Redesigning a three-helix contact surface against a ricin B lectin domain from Clavulina

The target is a ricin B lectin domain-containing protein from the fungus Clavulina sp. PMI_390, and the binder is a minibinder of 82 residues.

Target sequence: MASFSFDTTYSLIDGATGTVVAVYDGLLYNELPHEEDADQQWLLEDAGNGLSHIRSGGNSSLYIDAGADSQTQMPCTDQKWPWRIVKYQSDPSCLIVLTPGETRCMNLLDGNSNQGAKIVTHTVLGGHNQAWIFKATP
Starting binder sequence: SIAAEVARFSEENREAVRAFLELYERRVAQSPNARPGQNHAEKVAAMSPENQKEIEAATEKLLGALSEEDRAVMLEWMPSPQ

The two are predicted to dock like this:
Amino acid sequence: MASFSFDTTYSLIDGATGTVVAVYDGLLYNELPHEEDADQQWLLEDAGNGLSHIRSGGNSSLYIDAGADSQTQMPCTDQKWPWRIVKYQSDPSCLIVLTPGETRCMNLLDGNSNQGAKIVTHTVLGGHNQAWIFKATP
Amino acid sequence: SIAAEVARFSEENREAVRAFLELYERRVAQSPNARPGQNHAEKVAAMSPENQKEIEAATEKLLGALSEEDRAVMLEWMPSPQ
Repeated sequence: MASFSFDTTYSLIDGATGTVVAVYDGLLYNELPHEEDADQQWLLEDAGNGLSHIRSGGNSSLYIDAGADSQTQMPCTDQKWPWRIVKYQSDPSCLIVLTPGETRCMNLLDGNSNQGAKIVTHTVLGGHNQAWIFKATP
Repeated sequence: SIAAEVARFSEENREAVRAFLELYERRVAQSPNARPGQNHAEKVAAMSPENQKEIEAATEKLLGALSEEDRAVMLEWMPSPQ
């Protein structure tokens, strides 16, 4: 569906706030963009069947993980979680990052524009805080 | 309309989609802060916490039952003004 370069790091920019996914102490938060910060850099790997793994640019052993439950903060762990990343049809510059069952997605909790807010999985609702721009970083 | 939206789905899923949209519209009607032109997420956020949980559960059940093609129709509907 979405096409990515596998040798390029990406910043994952929240469509509601313009803040980006960052990892701190093994957990995902939003932060103001700093493209040079390895904790905000993500690589995509082919997981087969139209799915992708999302690996940390700052620690090549760690991947974005869905966590245990909906609305629990997503961790970055050594489990290679598969994600289905598809275009957000009403705004094709944005993507939805879906769990393999496609009932939940990557979600900035409450659309909070203040940095340090939690990134969680959440029921798909079509909100802008569930829409993500993948921007290639230098 | 509900009928117009239901027609966009495969015949096998239309009953389930109709039931969902009827529930959703009833909960929107119960929500005084829901405004015309809001998208699905905004209208759900205007519901009581109890109704939000009900709609979220119904949404997951529906999405889990739909084919890939019908899920894409649903994903197009959600961000659209309603």

No binding was measured at any point; the structures and the effects described here all came from a structure prediction model.

The site on the target was a patch of strands and loops with mixed chemistry. Val124 and Leu125 gave it a greasy centre, with His122 and Thr123 alongside. Thr103 and two charged residues, Glu102 and Arg104, lay on one side, and a polar loop of Tyr88, Gln89 and Ser90 on another. The starting binder covered this patch with three helices. From helix 3, His40 and Ala41 sat against the target's Leu125, and Ala41 also paired with it backbone to backbone. From helix 4, Glu56, Thr59, Glu60 and Leu63 ran across His122, Thr123, Leu125, Thr103 and Val124. From helix 5, Arg71 formed a salt bridge with the target's Glu102, Met78 covered Val124 and Leu125, and Pro79 reached Tyr88 and Ser90.

The first variant was p.Pro79Gln, near the end of helix 5. The proline had only lain against the target's Tyr88 and Ser90. The change was expected to help, and it became part of the baseline. In the model, Gln79 kept Tyr88 and added hydrogen bonds: from its side chain to the backbones of Gln89 and Ser90 and to the side chain of Gln89, and from its own backbone to Ser90. Proline's side chain has no polar group, so the likely gain was hydrogen bonding to a polar loop.

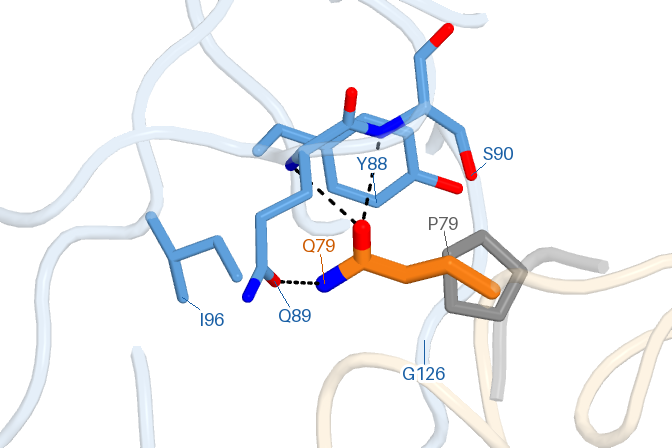
Close-up of p.Pro79Gln, with the old side chain in gray, the new one in orange and target residues including Tyr88, Gln89 and Ser90 in blue. Only one of the repeated predictions is pictured each time, with dashes for its possible hydrogen bonds; the description keeps to bonds found in a majority of the models.

Next came p.Glu76Gln, also on helix 5, where the glutamate had made only marginal contact with the target's Gln89. The change was expected to make little difference, and the baseline stayed as it was. Gln76 did rest more fully against Gln89, but no new hydrogen bond appeared, which may be why the closer contact counted for so little.

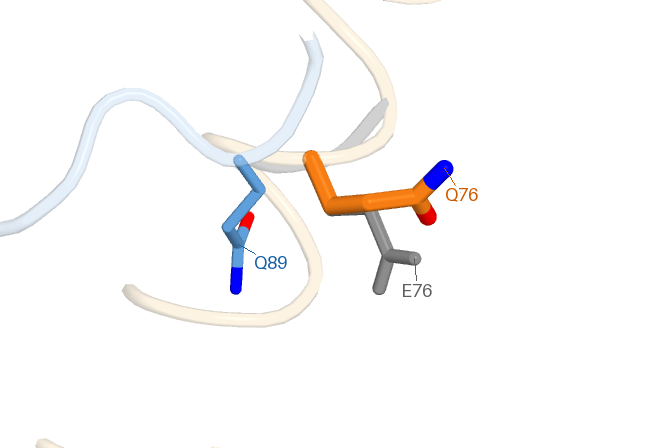
Close-up of p.Glu76Gln beside the target's Gln89.

On helix 4, p.Glu60Asp shortened an acidic side chain while keeping its charge. Glu60 had lain against the target's Thr103 and Arg104 and hydrogen-bonded to Thr123. This variant was expected to hurt, so Glu60 was kept. Asp60 only grazed Thr103 and Thr123, and the hydrogen bond was gone. Since the charge was unchanged, the shorter reach of aspartate is the probable cause.

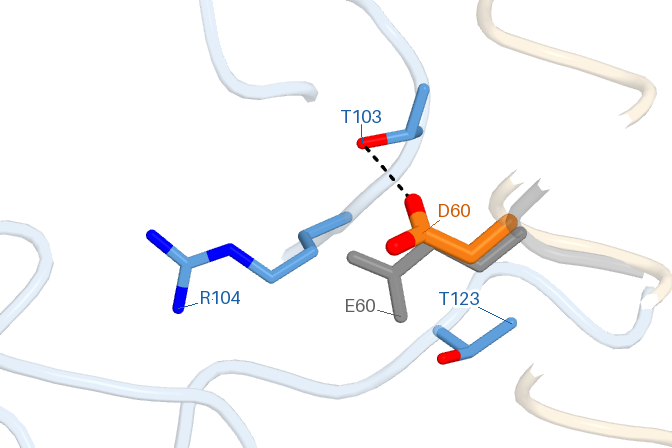
Close-up of p.Glu60Asp with the target's Thr103, Arg104 and Thr123.

The variant p.Met78Val altered a helix 5 residue that had covered both Val124 and Leu125 of the target. It, too, was expected to hurt, and the baseline kept its methionine. Val78 still met Leu125 but no longer touched Val124. Both side chains are nonpolar, so the loss probably reflects valine's smaller size.

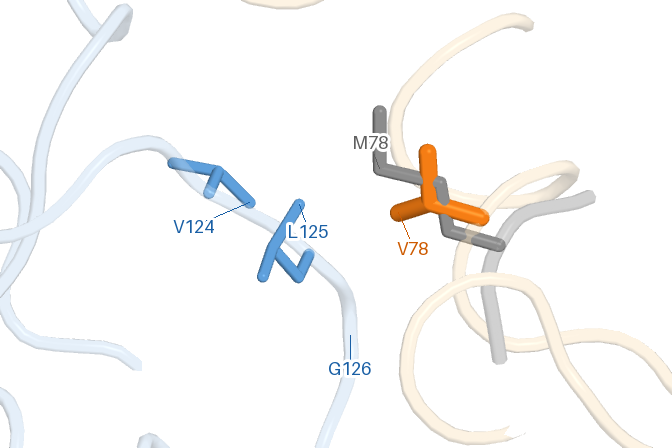
Close-up of p.Met78Val with the target's Val124, Leu125 and Gly126.

With p.Leu63Phe, a helix 4 leucine that had touched the target's Thr103 and Val124 became a larger, aromatic residue. The predicted effect was close to nil, and Leu63 stayed. Phe63 met the same two residues. Elsewhere, Asn39 lost a side-chain hydrogen bond to the backbone of Gly126, Ala41 lost its backbone pairing with Leu125, and Leu75 lost touch with Val124. The contacts alone do not explain why those losses cost so little.

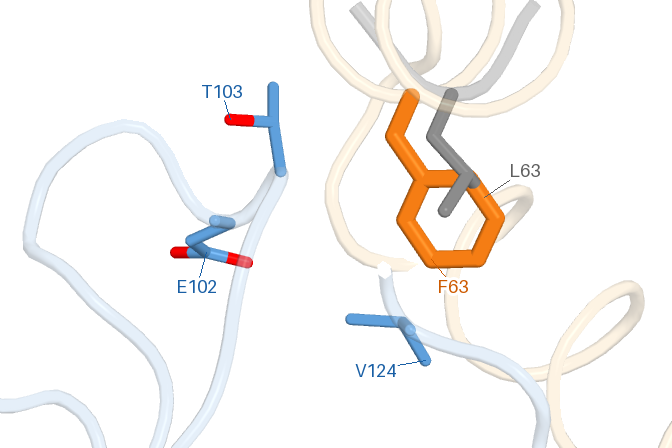
Close-up of p.Leu63Phe with the target's Glu102, Thr103 and Val124.

The variant p.Glu56Ile replaced a charged residue on helix 4 that had lain against the target's His122 and Leu125. This change was expected to help and was carried forward. Ile56 touched His122, Thr123 and Leu125, although the neighbouring Glu60 lost its contact with Thr103. A nonpolar side chain probably suits Leu125 better than a charged one that found no partner there.

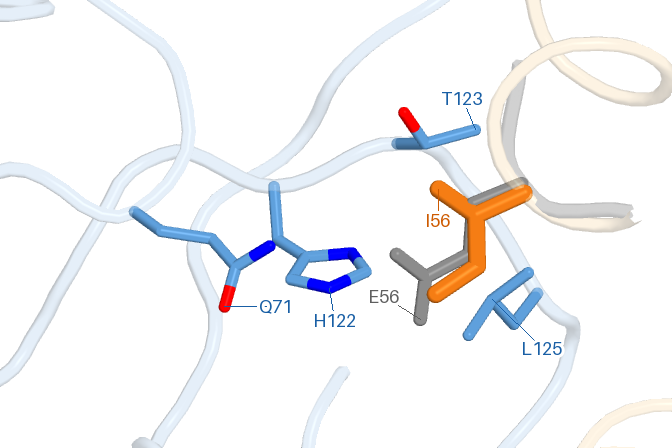
Close-up of p.Glu56Ile with target residues including His122, Thr123 and Leu125.

Two helix 5 positions changed together in p.Leu75Arg/p.Met78Gln. Leu75 had touched the target's Val124, and Met78 had covered Val124 and Leu125. The pair was expected to help, and both changes joined the baseline. Arg75 formed a salt bridge with Glu102 while still lying against Val124. Gln78 kept both of methionine's contacts and added a side-chain hydrogen bond to the backbone of Val124. A positive charge facing Glu102 is a plausible source of the gain, as is the new hydrogen bond, but the two were not tested apart.

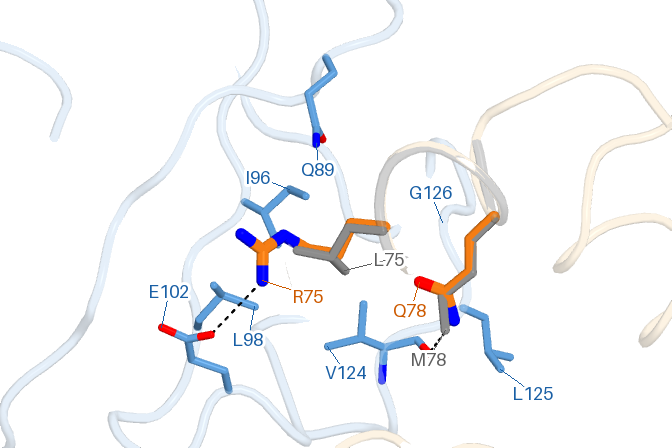
Close-up of p.Leu75Arg/p.Met78Gln with target residues including Glu102, Val124 and Leu125.

Another helix 5 pair was p.Glu68Arg/p.Gln79His. Glu68 sat near the target's Glu102, like charge facing like, while Gln79 held its hydrogen bonds to Gln89 and Ser90 and its contact with Tyr88. The pair was expected to hurt badly, and the baseline was unchanged. The model could not place this variant with confidence, so there are no new contacts to interpret. Arginine should have suited Glu102 on charge alone, so the result remains unexplained, and neither change can be singled out.

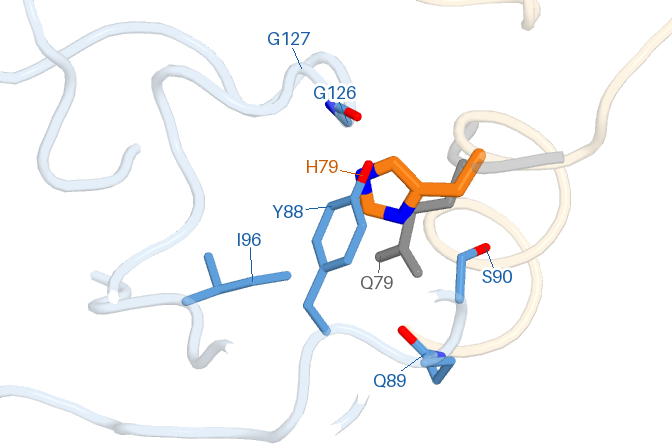
Close-up of p.Gln79His, with the variant laid onto the earlier design's pose, near the target's Tyr88, Gln89 and Ser90.

In p.His40Ile/p.Arg75Ser, the changes fell on helices 3 and 5. His40 had touched Leu125 of the target and hydrogen-bonded to its backbone through the side chain; Arg75 had held the salt bridge with Glu102 and lain against Val124. Together they were expected to hurt, and neither was kept. Ile40 made only slight contact with Leu125. Ser75 hydrogen-bonded to Gln89, and the backbone of Glu76 did the same, but Asn39 lost its bond to Gly126 and Ala41 lost its contacts with Leu125. Isoleucine cannot hydrogen-bond through its side chain and serine carries no charge, so either change could have contributed.

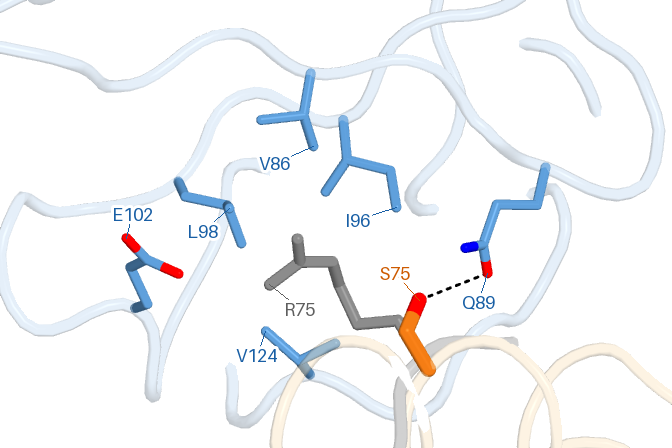
Close-up of p.Arg75Ser with target residues including Gln89, Glu102 and Val124.

The variant p.Thr59Leu/p.Ala72Glu paired a helix 4 change with one on helix 5. Thr59 had lain against the target's Thr123 and Leu125, and the backbone of Ala72 had hydrogen-bonded to Gln89. This combination was expected to hurt severely, so the baseline kept Thr59 and Ala72. Leu59 touched the same two residues and Glu72 kept the backbone bond. The losses were on helix 3 and just before it: Asn39 no longer bonded to Gly126, His40 left Leu125, and Ala41 lost its backbone pairing, though it gained a contact with Gly126. Leucine's extra bulk may have disturbed that side, but this is uncertain, and the two changes were not separated.

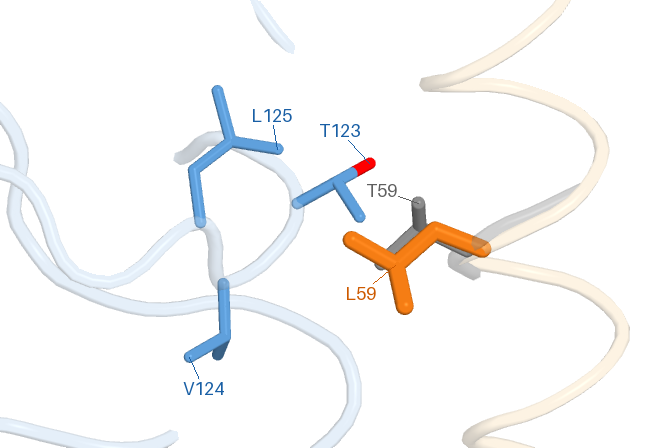
Close-up of p.Thr59Leu with the target's Thr123, Val124 and Leu125.

In p.Leu63Asn/p.Gln79Val, a greasy residue became polar and a polar one greasy. Leu63 had touched the target's Thr103, and Gln79 had carried its set of hydrogen bonds to Gln89 and Ser90. A large loss was predicted, and both original residues stayed. The whole binder shifted on the target. Asn63 bonded through its side chain to the backbone of Gly101, but Val79 merely lay against Gln89. Asn39 now bonded to the backbone of Leu125 instead of Gly126, and Ile56 and Thr59 reached Thr103, while His40 lost Leu125 and Ala41 its backbone pairing. Valine's side chain cannot form hydrogen bonds, which probably mattered, though the share owed to Asn63 is unknown.

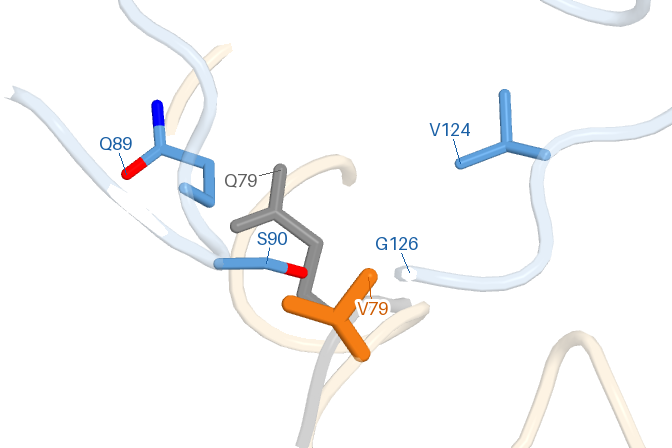
Close-up of p.Gln79Val, with the old binder laid onto the new pose, near the target's Gln89, Ser90, Val124 and Gly126.

The variant p.Ala41Trp put the largest natural side chain on helix 3, at a residue that had touched the target's Leu125 and paired with it backbone to backbone. It was expected to hurt badly, and Ala41 was retained. No reliable placement emerged, so the new contacts are unknown. Tryptophan was probably too bulky for a spot where the two backbones had come so close.

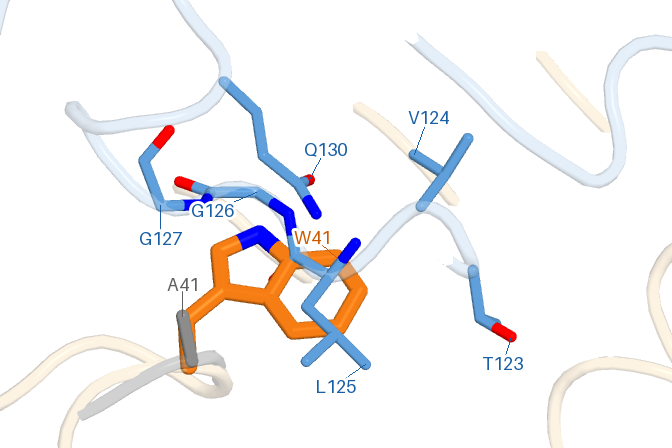
Close-up of p.Ala41Trp, with the variant laid onto the earlier design's pose, near target residues including Val124, Leu125 and Gly126.

On helix 5, p.Ala72Ile enlarged a residue whose backbone had hydrogen-bonded to the target's Gln89. Virtually no effect was predicted, and the baseline kept its alanine. Ile72 made the same backbone bond and nothing more. Because that bond does not involve the side chain, the swap probably had little to act on.

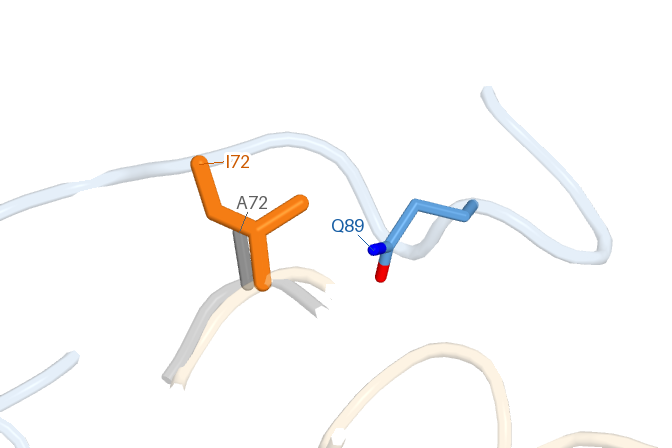
Close-up of p.Ala72Ile beside the target's Gln89.

The same position was changed to a small polar residue in p.Ala72Ser, again starting from an alanine with a backbone bond to Gln89. This was also expected to be roughly neutral, and Ala72 remained. Ser72 kept the backbone bond and added one from its side chain to Gln89. The contacts do not show why the extra bond brought no predicted benefit.

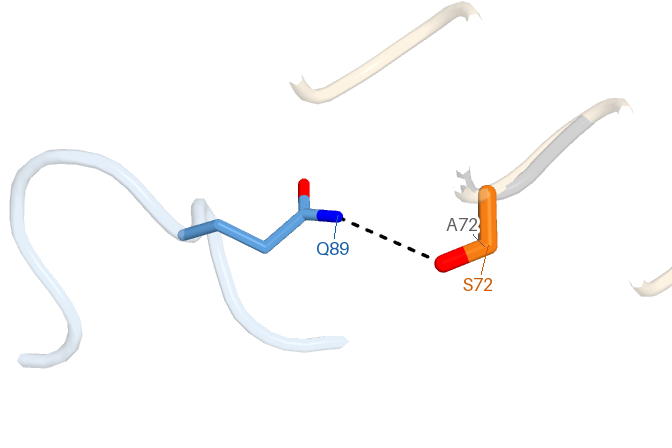
Close-up of p.Ala72Ser beside the target's Gln89.

Two charged residues of helix 5 changed in p.Glu68Lys/p.Arg75Gln. Glu68 lay near the target's Glu102 with the same charge, and Arg75 held its salt bridge with Glu102 and its contact with Val124. The pair was expected to hurt a great deal, and neither change was adopted. The model again gave no dependable placement. Glutamine is uncharged and could not have replaced the salt bridge, which may be part of the reason, but the contribution of Lys68 cannot be told apart.

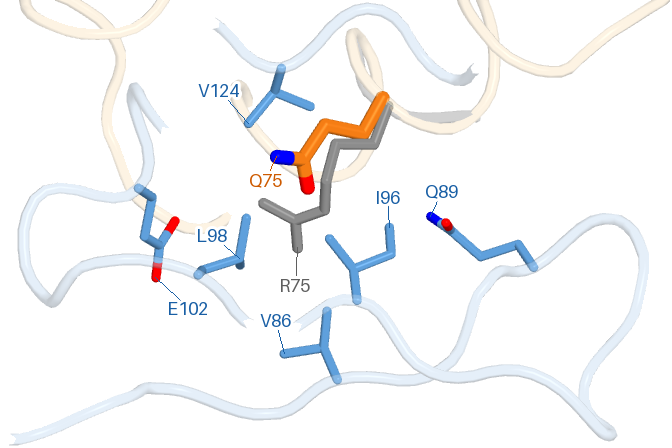
Close-up of p.Arg75Gln, with the variant laid onto the earlier design's pose, near target residues including Gln89, Glu102 and Val124.

In p.Ala41Phe/p.Ile56Val, helix 3 gained an aromatic ring while helix 4 lost a little bulk. Ala41 had its backbone pairing and contact with the target's Leu125, and Ile56 touched His122, Thr123 and Leu125. The prediction was a severe loss, and the baseline held. Neither new residue could be placed reliably. Crowding by phenylalanine, far larger than alanine, is the likelier explanation, since valine is a milder swap, but the pair leaves this open.

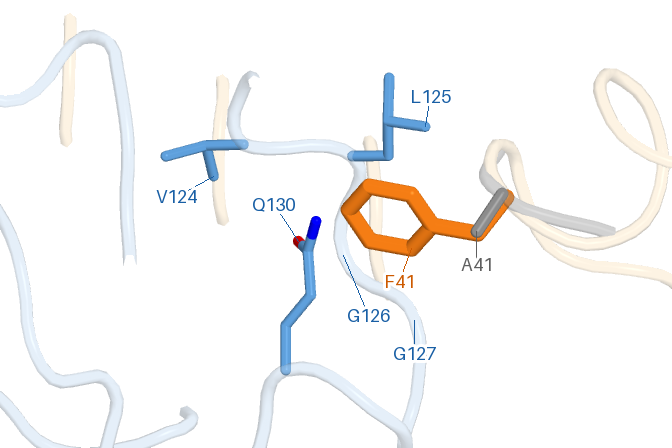
Close-up of p.Ala41Phe, with the variant laid onto the earlier design's pose, near target residues including Val124, Leu125 and Gly126.

The variant p.Leu63Gly/p.Gln78Lys removed a side chain on helix 4 and added a charge on helix 5. Leu63 had touched the target's Thr103; Gln78 had lain against Val124 and Leu125 and bonded through its side chain to the backbone of Val124. This pair was expected to hurt badly and was not kept. Gly63 had no lasting contact with the target. Lys78 kept the bond to Val124's backbone but otherwise touched only Leu125. Ile56 and Thr59 also lost Leu125, and Glu60 lost Arg104. Glycine has no side chain with which to fill the gap, a probable factor, although lysine's part is unresolved.

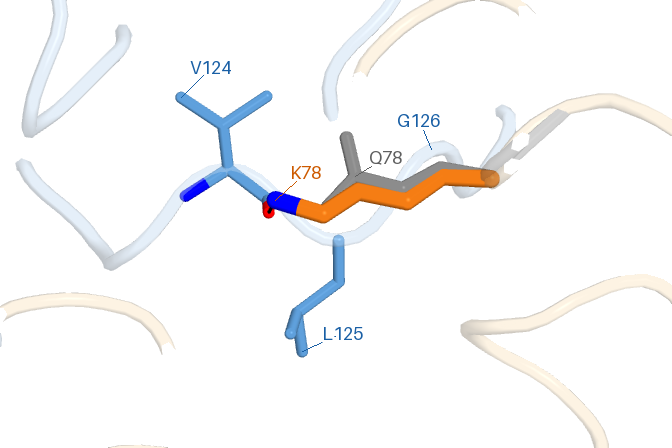
Close-up of p.Gln78Lys with the target's Val124, Leu125 and Gly126.

The best design overall was therefore the one carrying p.Glu56Ile/p.Leu75Arg/p.Met78Gln/p.Pro79Gln, which was predicted to be far better than the starting binder.

Final binder sequence: SIAAEVARFSEENREAVRAFLELYERRVAQSPNARPGQNHAEKVAAMSPENQKEIIAATEKLLGALSEEDRAVMREWQQSPQ

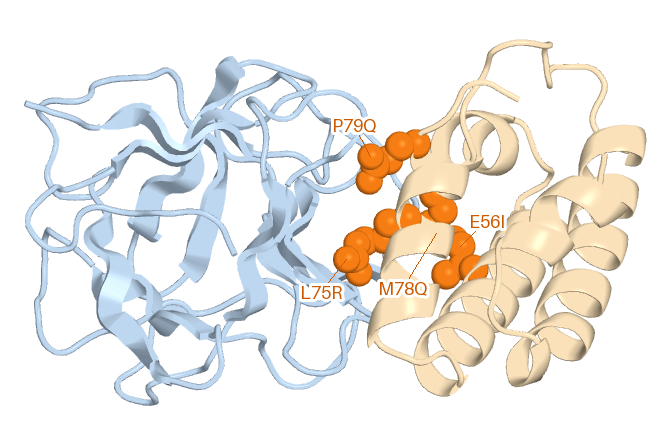
The whole final complex, with the target in pale blue, the binder in pale orange and the side chains that differ from the start shown as orange spheres.

Taken together, the predictions favor a binder that matches each part of this mixed patch with its own chemistry. Against the target's Leu125, they favor a small residue at position 41, where the backbones pair: tryptophan alone was costly, and phenylalanine did no better in a pair. Position 56 calls for a nonpolar side chain such as isoleucine, which reached His122, Thr123 and Leu125 where glutamate had been weaker. Position 60 needs an acid with the length of glutamate to reach Thr123 and Arg104.

Near Glu102, a positive charge at position 75 is favored, though it was only ever tested alongside other changes. Arg71 makes a similar salt bridge and was never varied. Adding positive charge at position 68 looks logical, yet both attempts failed in pairs, so it is best treated as unproven. At position 78, a side chain long enough to cover both Val124 and Leu125 is preferred; valine was too short, and glutamine could also bond to the backbone.

The polar loop around Gln89 and Ser90 favors glutamine at position 79, while histidine and valine there both appeared in poor pairs. Position 63 seems to need a side chain of some bulk, since leucine and phenylalanine were about equal, whereas asparagine and glycine appeared only in pairs that fared badly. Positions 72 and 76 offer little to gain: isoleucine and serine at 72, and glutamine at 76, were all close to neutral. The main things to avoid are bulk at position 41, shortened side chains at 60 and 78, and the loss of hydrogen bonding at 79, with the last inferred from paired changes only.